The target was a DUF1844 domain-containing protein from Marinimicrobia bacterium.

Target sequence: MTLQSGLTEDQLFDQLISSIVHTAWLALGRMKHPHTGKVETNLKQAAITIDMLDMLYKRLDRSLKPEEDAYLSSLLGELKDTYEEEIRRQSSGNSSDAPEANA

Starting antibody Fv, with heavy (HC) and light (LC) chains each numbered sequentially: VH: QVQLVQSGAEVKKPGSSVKVSCKASGGIFGNYIISWVRQAPGQGLEWMGGIFFIEGTTNYAQKFQGRVTITADESTSTAYMELSSLRSEDTAVYYCARLDGFLPRIQFWGQGTLVTVSS VL: DIVMTQSPDSLAVSLGERATINCKSSQSLYNSVFRKFFAAWYQQKPGQPPKLLIYWAKRLASGVPDRFSGSGSGTDFTLTISSLQAEDVAVYYCQQIVDEPLTFGQGTKVEIK

This is the structural model for those sequences.
Amino acid sequence: MTLQSGLTEDQLFDQLISSIVHTAWLALGRMKHPHTGKVETNLKQAAITIDMLDMLYKRLDRSLKPEEDAYLSSLLGELKDTYEEEIRRQSSGNSSDAPEANA
Amino acid sequence: QVQLVQSGAEVKKPGSSVKVSCKASGGIFGNYIISWVRQAPGQGLEWMGGIFFIEGTTNYAQKFQGRVTITADESTSTAYMELSSLRSEDTAVYYCARLDGFLPRIQFWGQGTLVTVSS
Amino acid sequence: DIVMTQSPDSLAVSLGERATINCKSSQSLYNSVFRKFFAAWYQQKPGQPPKLLIYWAKRLASGVPDRFSGSGSGTDFTLTISSLQAEDVAVYYCQQIVDEPLTFGQGTKVEIK
Repeated sequence: MTLQSGLTEDQLFDQLISSIVHTAWLALGRMKHPHTGKVETNLKQAAITIDMLDMLYKRLDRSLKPEEDAYLSSLLGELKDTYEEEIRRQSSGNSSDAPEANA
Repeated sequence: QVQLVQSGAEVKKPGSSVKVSCKASGGIFGNYIISWVRQAPGQGLEWMGGIFFIEGTTNYAQKFQGRVTITADESTSTAYMELSSLRSEDTAVYYCARLDGFLPRIQFWGQGTLVTVSS
Repeated sequence: DIVMTQSPDSLAVSLGERATINCKSSQSLYNSVFRKFFAAWYQQKPGQPPKLLIYWAKRLASGVPDRFSGSGSGTDFTLTISSLQAEDVAVYYCQQIVDEPLTFGQGTKVEIK
């Protein structure tokens, strides 16, 4: 029984994970902030948020439905790749919107 | 496993309406848009519109504006597409598909619903 | 509306050989927030829904064999099947998700020569 009727455990899990993923994309500058409409990067926050999601994924080992596992694995891969891309961009001092070269 | 299960095939007369359902199960992460795409026999894919599932915001292709209504029932995880004033050229397979907001791509498609419009 | 134009309309390729499909968009498919080109490729077999192969121009979708690859930038995109297999006989579509209405190429039918 939940304190707020109408949300299943699956819905609660989705809301938790979606909040973390949304925060990670915001910190990577890949989503606009809801109230400012601006795209901003905070790589320290991104690293912490991605590490939290990665830790949660690992602690849920074997507890995830197959589709949850596949989705989180793909998402973590893309988040980590994007973090590394942003580290390289800021190390070079390049903040251009130029198209990403083929990896 | 994420699945989009659509309602069964329909045979309709010109001038009538059809309402196709699309029930989503599995897959629970992120905000997403349920898009509707149709395919006439031997033809390509045509986007009709979509609904941002949680908020209910809809967008329709200009071609279908005024004839298509897309709705969602979050409590049953089901989206609906209603196409009115049916004509023979509306004969097609109608797909629902999920556009992921966190990984912008359409990975999951319903099995399709054949709608045949004939006199 | 962004027009997606595929070439060729049909393609016959011997088993084990390379297949190449091109797609041109009427506008750049660059998304400045993600810094990616939002072009996708789908495979469709008779009686089946489309299956995602490639997203963001170059990303291989989960469960898709690595003989499939995507390339391109701006308005020019390519799907490559490095060694055609019998199960790759299908119609292939490119698509953009940069702007509504979402639009697809007209399709390319791939057959065994």

Every structure and every effect on binding described here was computed, not measured.

## LC Phe34→Trp

We begin in CDR-L1, with LC Phe34→Trp. The phenylalanine only grazed target Arg30. This mutation was predicted to be strongly advantageous, and the mutant became the parent, the design on which further mutations were made. Tryptophan lay against both target Trp25 and Arg30, probably because its larger ring system reached a surface that phenylalanine could not.

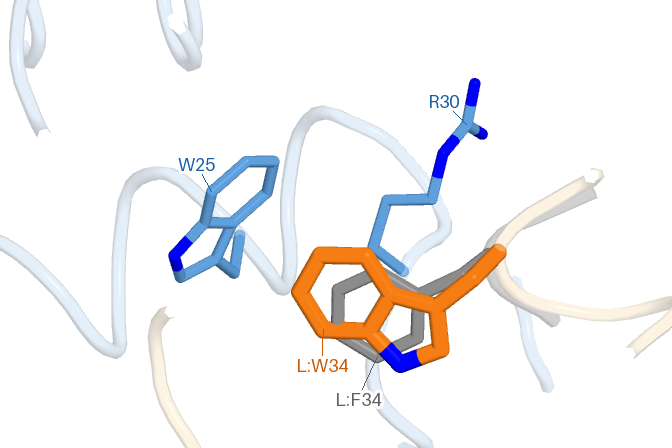
LC Phe34→Trp, with the old side chain in gray, the new one in orange, and target Trp25 and Arg30 in blue. Here and below, any dashes link polar atoms that lie close in one sampled model; the description keeps to bonds found in a majority of the models.

## HC Gly30→Arg

Over in CDR-H1, HC Gly30→Arg replaced a glycine with backbone hydrogen bonds to target Asp14 and Ser18. It was predicted to be tolerated, with no real gain, so the parent stayed. Arginine formed a salt bridge with Asp14, but HC Ile28 lost contact with target Glu67, and the two effects may have cancelled.

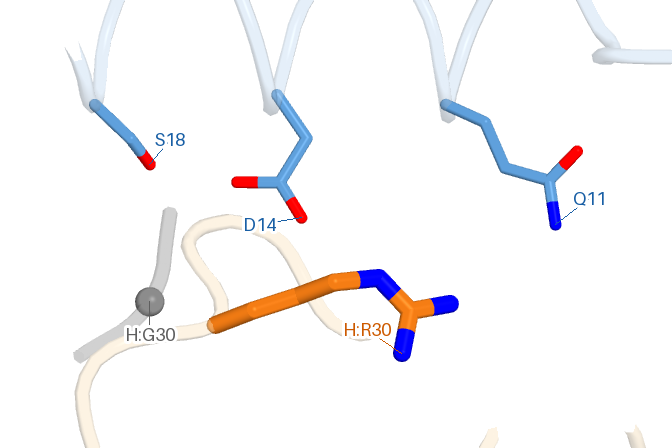
HC Gly30→Arg, with target Gln11, Asp14 and Ser18.

## LC Val33→Ile

LC Val33→Ile added one carbon to a CDR-L1 side chain that rested on target Arg30. Predicted to be advantageous, this mutant took over as the parent. Isoleucine kept that contact and also reached target Lys32 and Val39, so the extra carbon seemed to cover more of this target loop.

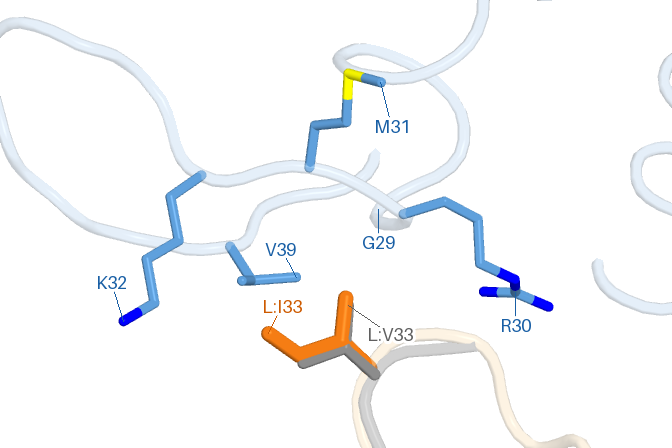
LC Val33→Ile, beside target Gly29, Arg30, Met31, Lys32 and Val39.

## HC Phe102→Leu

Now to CDR-H3 and HC Phe102→Leu. The phenylalanine nestled among target Ser18, Val21, His22, Trp25 and Met31, with a backbone hydrogen bond to Trp25. The mutation was predicted to be damaging and was dropped. Leucine kept the hydrogen bond but gave up the packing against Trp25 and Met31, which suggested that it was too small to span the site.

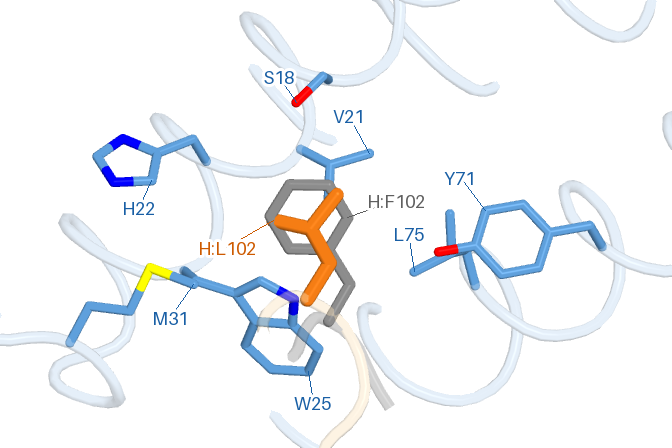
HC Phe102→Leu, among target residues including Ser18, Val21, His22, Trp25 and Met31.

## LC Arg35→Pro

LC Arg35→Pro changed a CDR-L1 residue with mixed surroundings. The arginine made a salt bridge with target Glu86, but also leaned against the like charges of target Arg30 and Arg89. The parent was retained, because proline was predicted to be damaging. It only brushed those two arginines, and the lost packing and salt bridge probably outweighed any relief from repulsion.

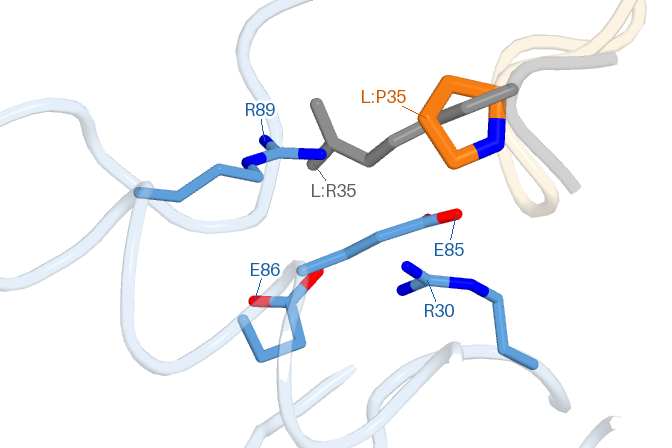
LC Arg35→Pro, with target Arg30, Glu85, Glu86 and Arg89.

## HC Asp100→Leu

Back in CDR-H3, HC Asp100→Leu replaced an aspartate that both touched and hydrogen-bonded to target Tyr71. This was predicted to be damaging and went no further. Leucine still touched Tyr71 but could not supply the hydrogen bond. Despite new contacts elsewhere, HC Gln1, Gly30 and Phe102 also lost backbone hydrogen bonds to the target, so the aspartate may have helped to seat the heavy chain.

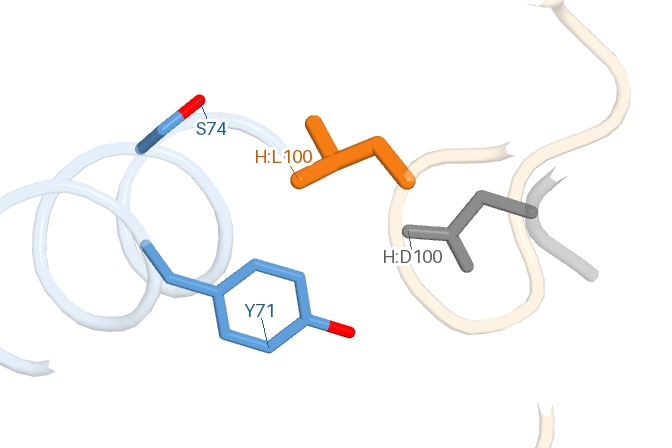
HC Asp100→Leu, near target Tyr71 and Ser74.

## HC Gly30→Arg, with LC Ile33

HC Gly30→Arg came up again, now in the parent carrying LC Ile33. The glycine still had its backbone hydrogen bonds to target Asp14 and Ser18. Once more the mutation was predicted to be tolerated but neutral, and it was not kept. This time arginine made only a backbone hydrogen bond to Asp14. HC Ile28 picked up target Glu68, while HC Phe29 let go of target Phe13 and Glu68, apparently a reshuffle with no net benefit.

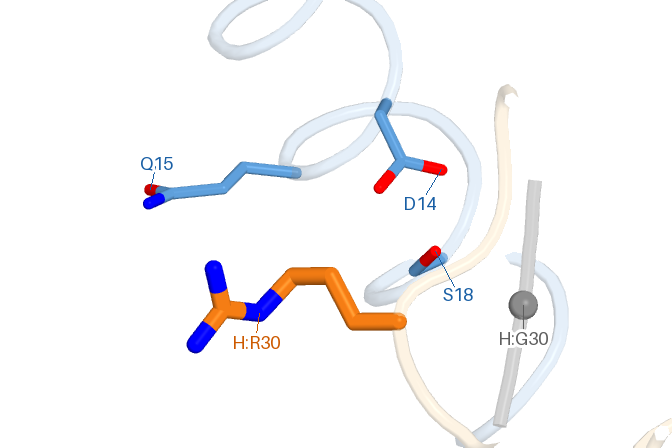
HC Gly30→Arg, with target Asp14, Gln15 and Ser18.

## LC Trp34→Tyr/Arg59→Asn

Next came a double mutant, LC Trp34→Tyr/Arg59→Asn. The tryptophan lay on target Trp25 and Arg30, while the arginine, in CDR-L2, packed against target Glu78 and formed a salt bridge with it. The pair was predicted to be severely damaging and was discarded. No reliable model of the complex emerged, so there were no new contacts to read, and this mutant alone could not divide the blame.

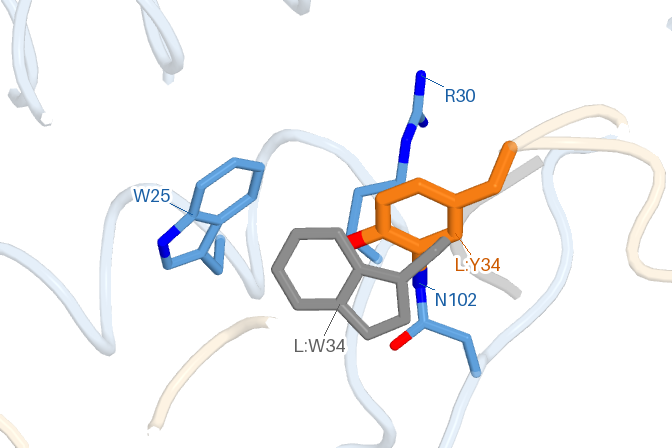
LC Trp34→Tyr, with target Trp25, Arg30 and Asn102.

## LC Arg59→Glu

LC Arg59→Glu reversed the charge of that same partner of target Glu78. The reversal was predicted to be damaging, so arginine stayed. Glutamate found no stable contact with the target, presumably because an attractive pair had become two neighbouring acids.

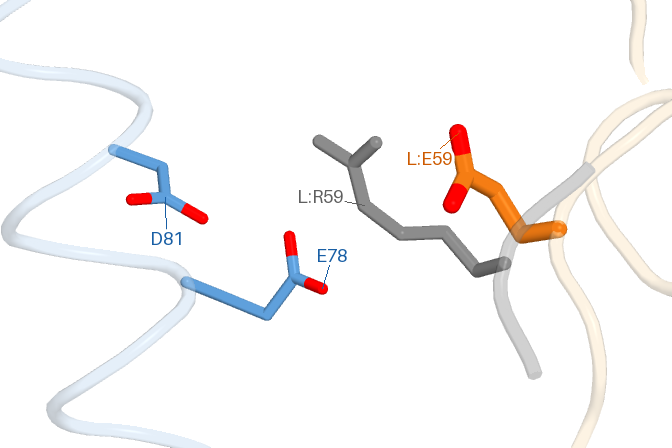
LC Arg59→Glu, with target Glu78 and Asp81.

## LC Trp34→Ala

LC Trp34→Ala cut the side chain lying on target Trp25 and Arg30 down to a methyl group. Predicted to be highly damaging, it was set aside. The complex could not be modelled with confidence, although the outcome fitted the idea that the tryptophan served as an anchor.

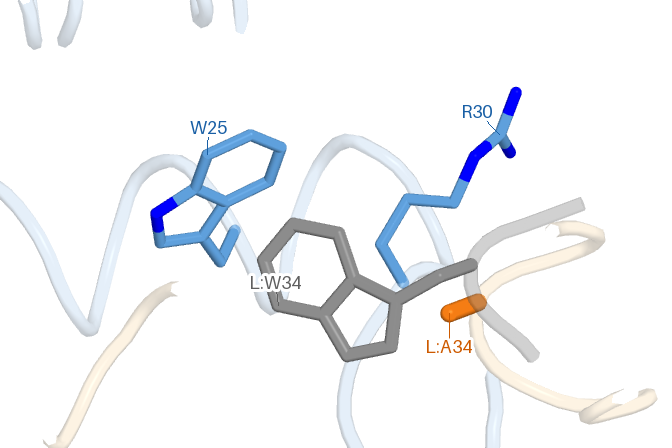
LC Trp34→Ala, with target Trp25 and Arg30.

## LC Trp34→Leu

LC Trp34→Leu offered the same partners, target Trp25 and Arg30, a branched hydrophobic side chain. This too was predicted to be severely damaging, and the parent stood. Leucine still touched both, and only the contact between LC Ile33 and target Val39 disappeared. That hardly explained so large an effect; perhaps the broad, flat face of tryptophan mattered more than contact alone.

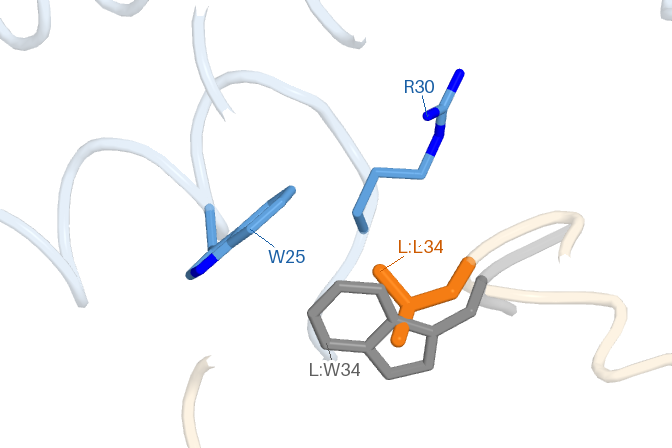
LC Trp34→Leu, beside target Trp25 and Arg30.

## HC Phe102→Thr

HC Phe102→Thr put a small polar residue where the ring met target Ser18, Val21, His22, Trp25 and Met31. The mutation was predicted to be strongly damaging and was not carried forward. Threonine touched Val21 and Trp25 and hydrogen-bonded to the latter, but lost the rest. As with leucine, incomplete filling of the site was the likely cost.

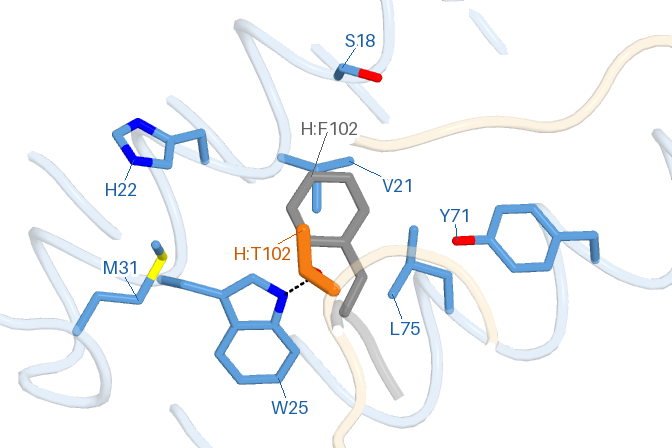
HC Phe102→Thr, among target residues including Ser18, Val21, His22, Trp25 and Met31.

## HC Gly101→Leu

One residue away, HC Gly101→Leu added a side chain where glycine had only skimmed target Met31. It was predicted to be advantageous, giving a new parent. Yet leucine also only skimmed Met31, so the contacts did not explain the gain. One possibility was that replacing a flexible glycine steadied CDR-H3.

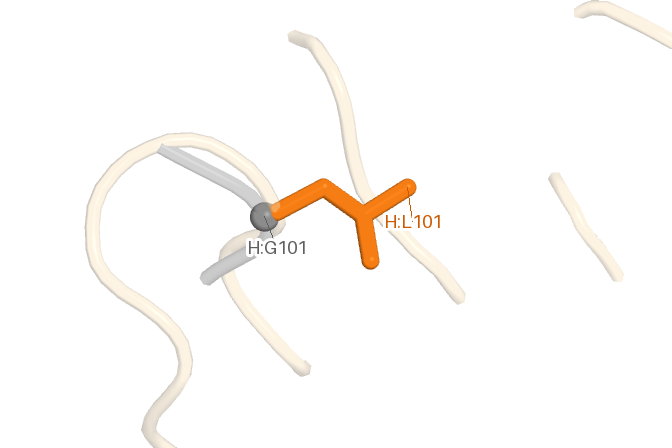
HC Gly101→Leu, with no target residue near enough to be drawn.

## HC Asn31→Tyr/LC Tyr30→Trp

HC Asn31→Tyr/LC Tyr30→Trp altered the first CDR of each chain. The asparagine had no lasting target contact, while LC Tyr30 rested on target Ala98 and Pro99. Together the mutations were predicted to be advantageous, and both entered the parent. HC Tyr31 now met target Met31, whereas LC Trp30 had no consistent partner. LC Trp34 also gained a backbone hydrogen bond to target Arg30. A closer fit around that target loop may have helped, but neither mutation was tested alone.

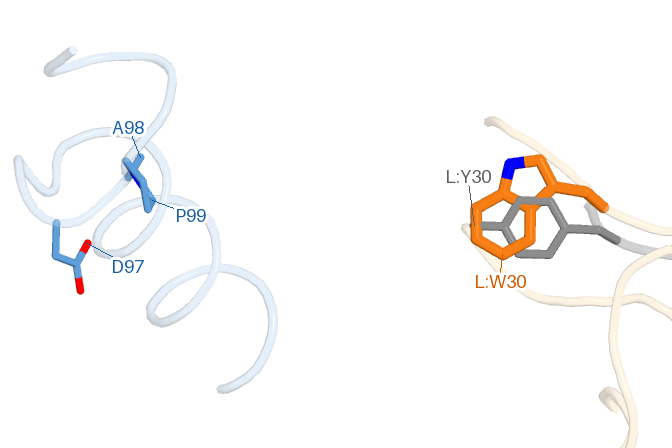
LC Tyr30→Trp, with target Asp97, Ala98 and Pro99.

## HC Tyr31→His/LC Arg35→Tyr

HC Tyr31→His/LC Arg35→Tyr replaced the tyrosine on target Met31 and the arginine lying against target Arg30 and Arg89. The combination was predicted to be tolerated, but no better, leaving the parent unchanged. HC His31 merely brushed target His22. LC Tyr35 packed against both arginines and hydrogen-bonded to Arg89, while LC Trp34 lost its backbone hydrogen bond to Arg30. Gains and losses may have balanced.

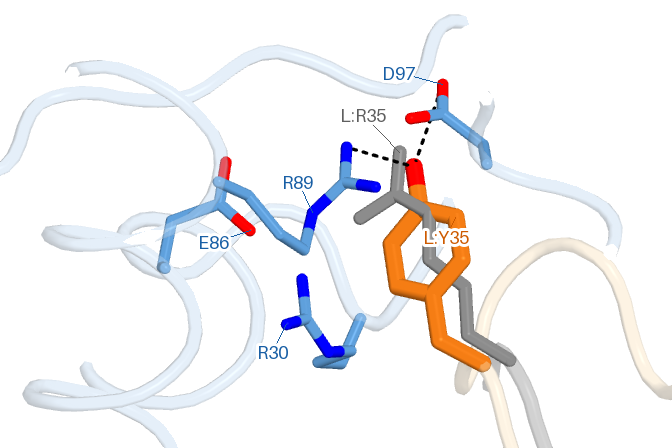
LC Arg35→Tyr, with target Arg30, Glu86, Arg89 and Asp97.

## What the target asked of a binder

The best design carried HC Asn31→Tyr/Gly101→Leu and LC Tyr30→Trp/Val33→Ile/Phe34→Trp. This set was predicted to be strongly advantageous over the start, with a confidently modelled interface.

Final sequence: VH: QVQLVQSGAEVKKPGSSVKVSCKASGGIFGYYIISWVRQAPGQGLEWMGGIFFIEGTTNYAQKFQGRVTITADESTSTAYMELSSLRSEDTAVYYCARLDLFLPRIQFWGQGTLVTVSS VL: DIVMTQSPDSLAVSLGERATINCKSSQSLWNSIWRKFFAAWYQQKPGQPPKLLIYWAKRLASGVPDRFSGSGSGTDFTLTISSLQAEDVAVYYCQQIVDEPLTFGQGTKVEIK

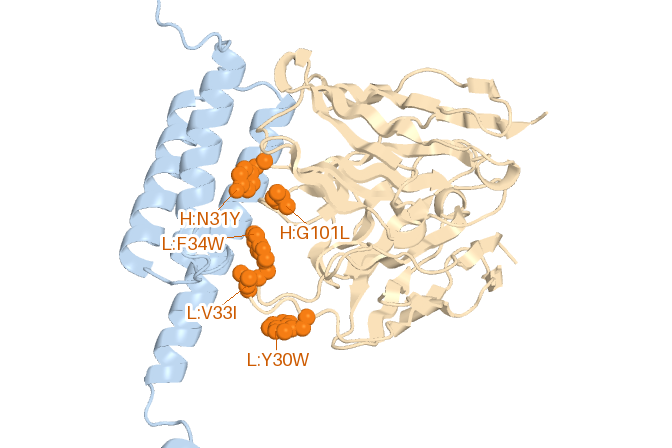
The whole final complex, with the target in pale blue, the binder in pale orange, and side chains that differ from the start as orange spheres.

So what should you take away? Above all, the predictions favored two aromatic anchors around target Trp25: tryptophan at LC 34, which also covered Arg30, and phenylalanine at HC 102, which reached from Ser18 to Met31. They also favored isoleucine at LC 33 against the neighbouring target loop, leucine at HC 101 for unclear reasons, and HC Tyr31 with LC Trp30 as a pair.

Among polar contacts, they favored HC Asp100 hydrogen-bonding to target Tyr71, and a positive charge at LC 59 facing target Glu78. LC 35 seemed to need enough reach to meet target Arg30 and Arg89, while arginine at HC 30 added nothing. What the predictions advised against was shrinking either aromatic anchor, or placing leucine at HC 100, proline at LC 35 or an acid at LC 59.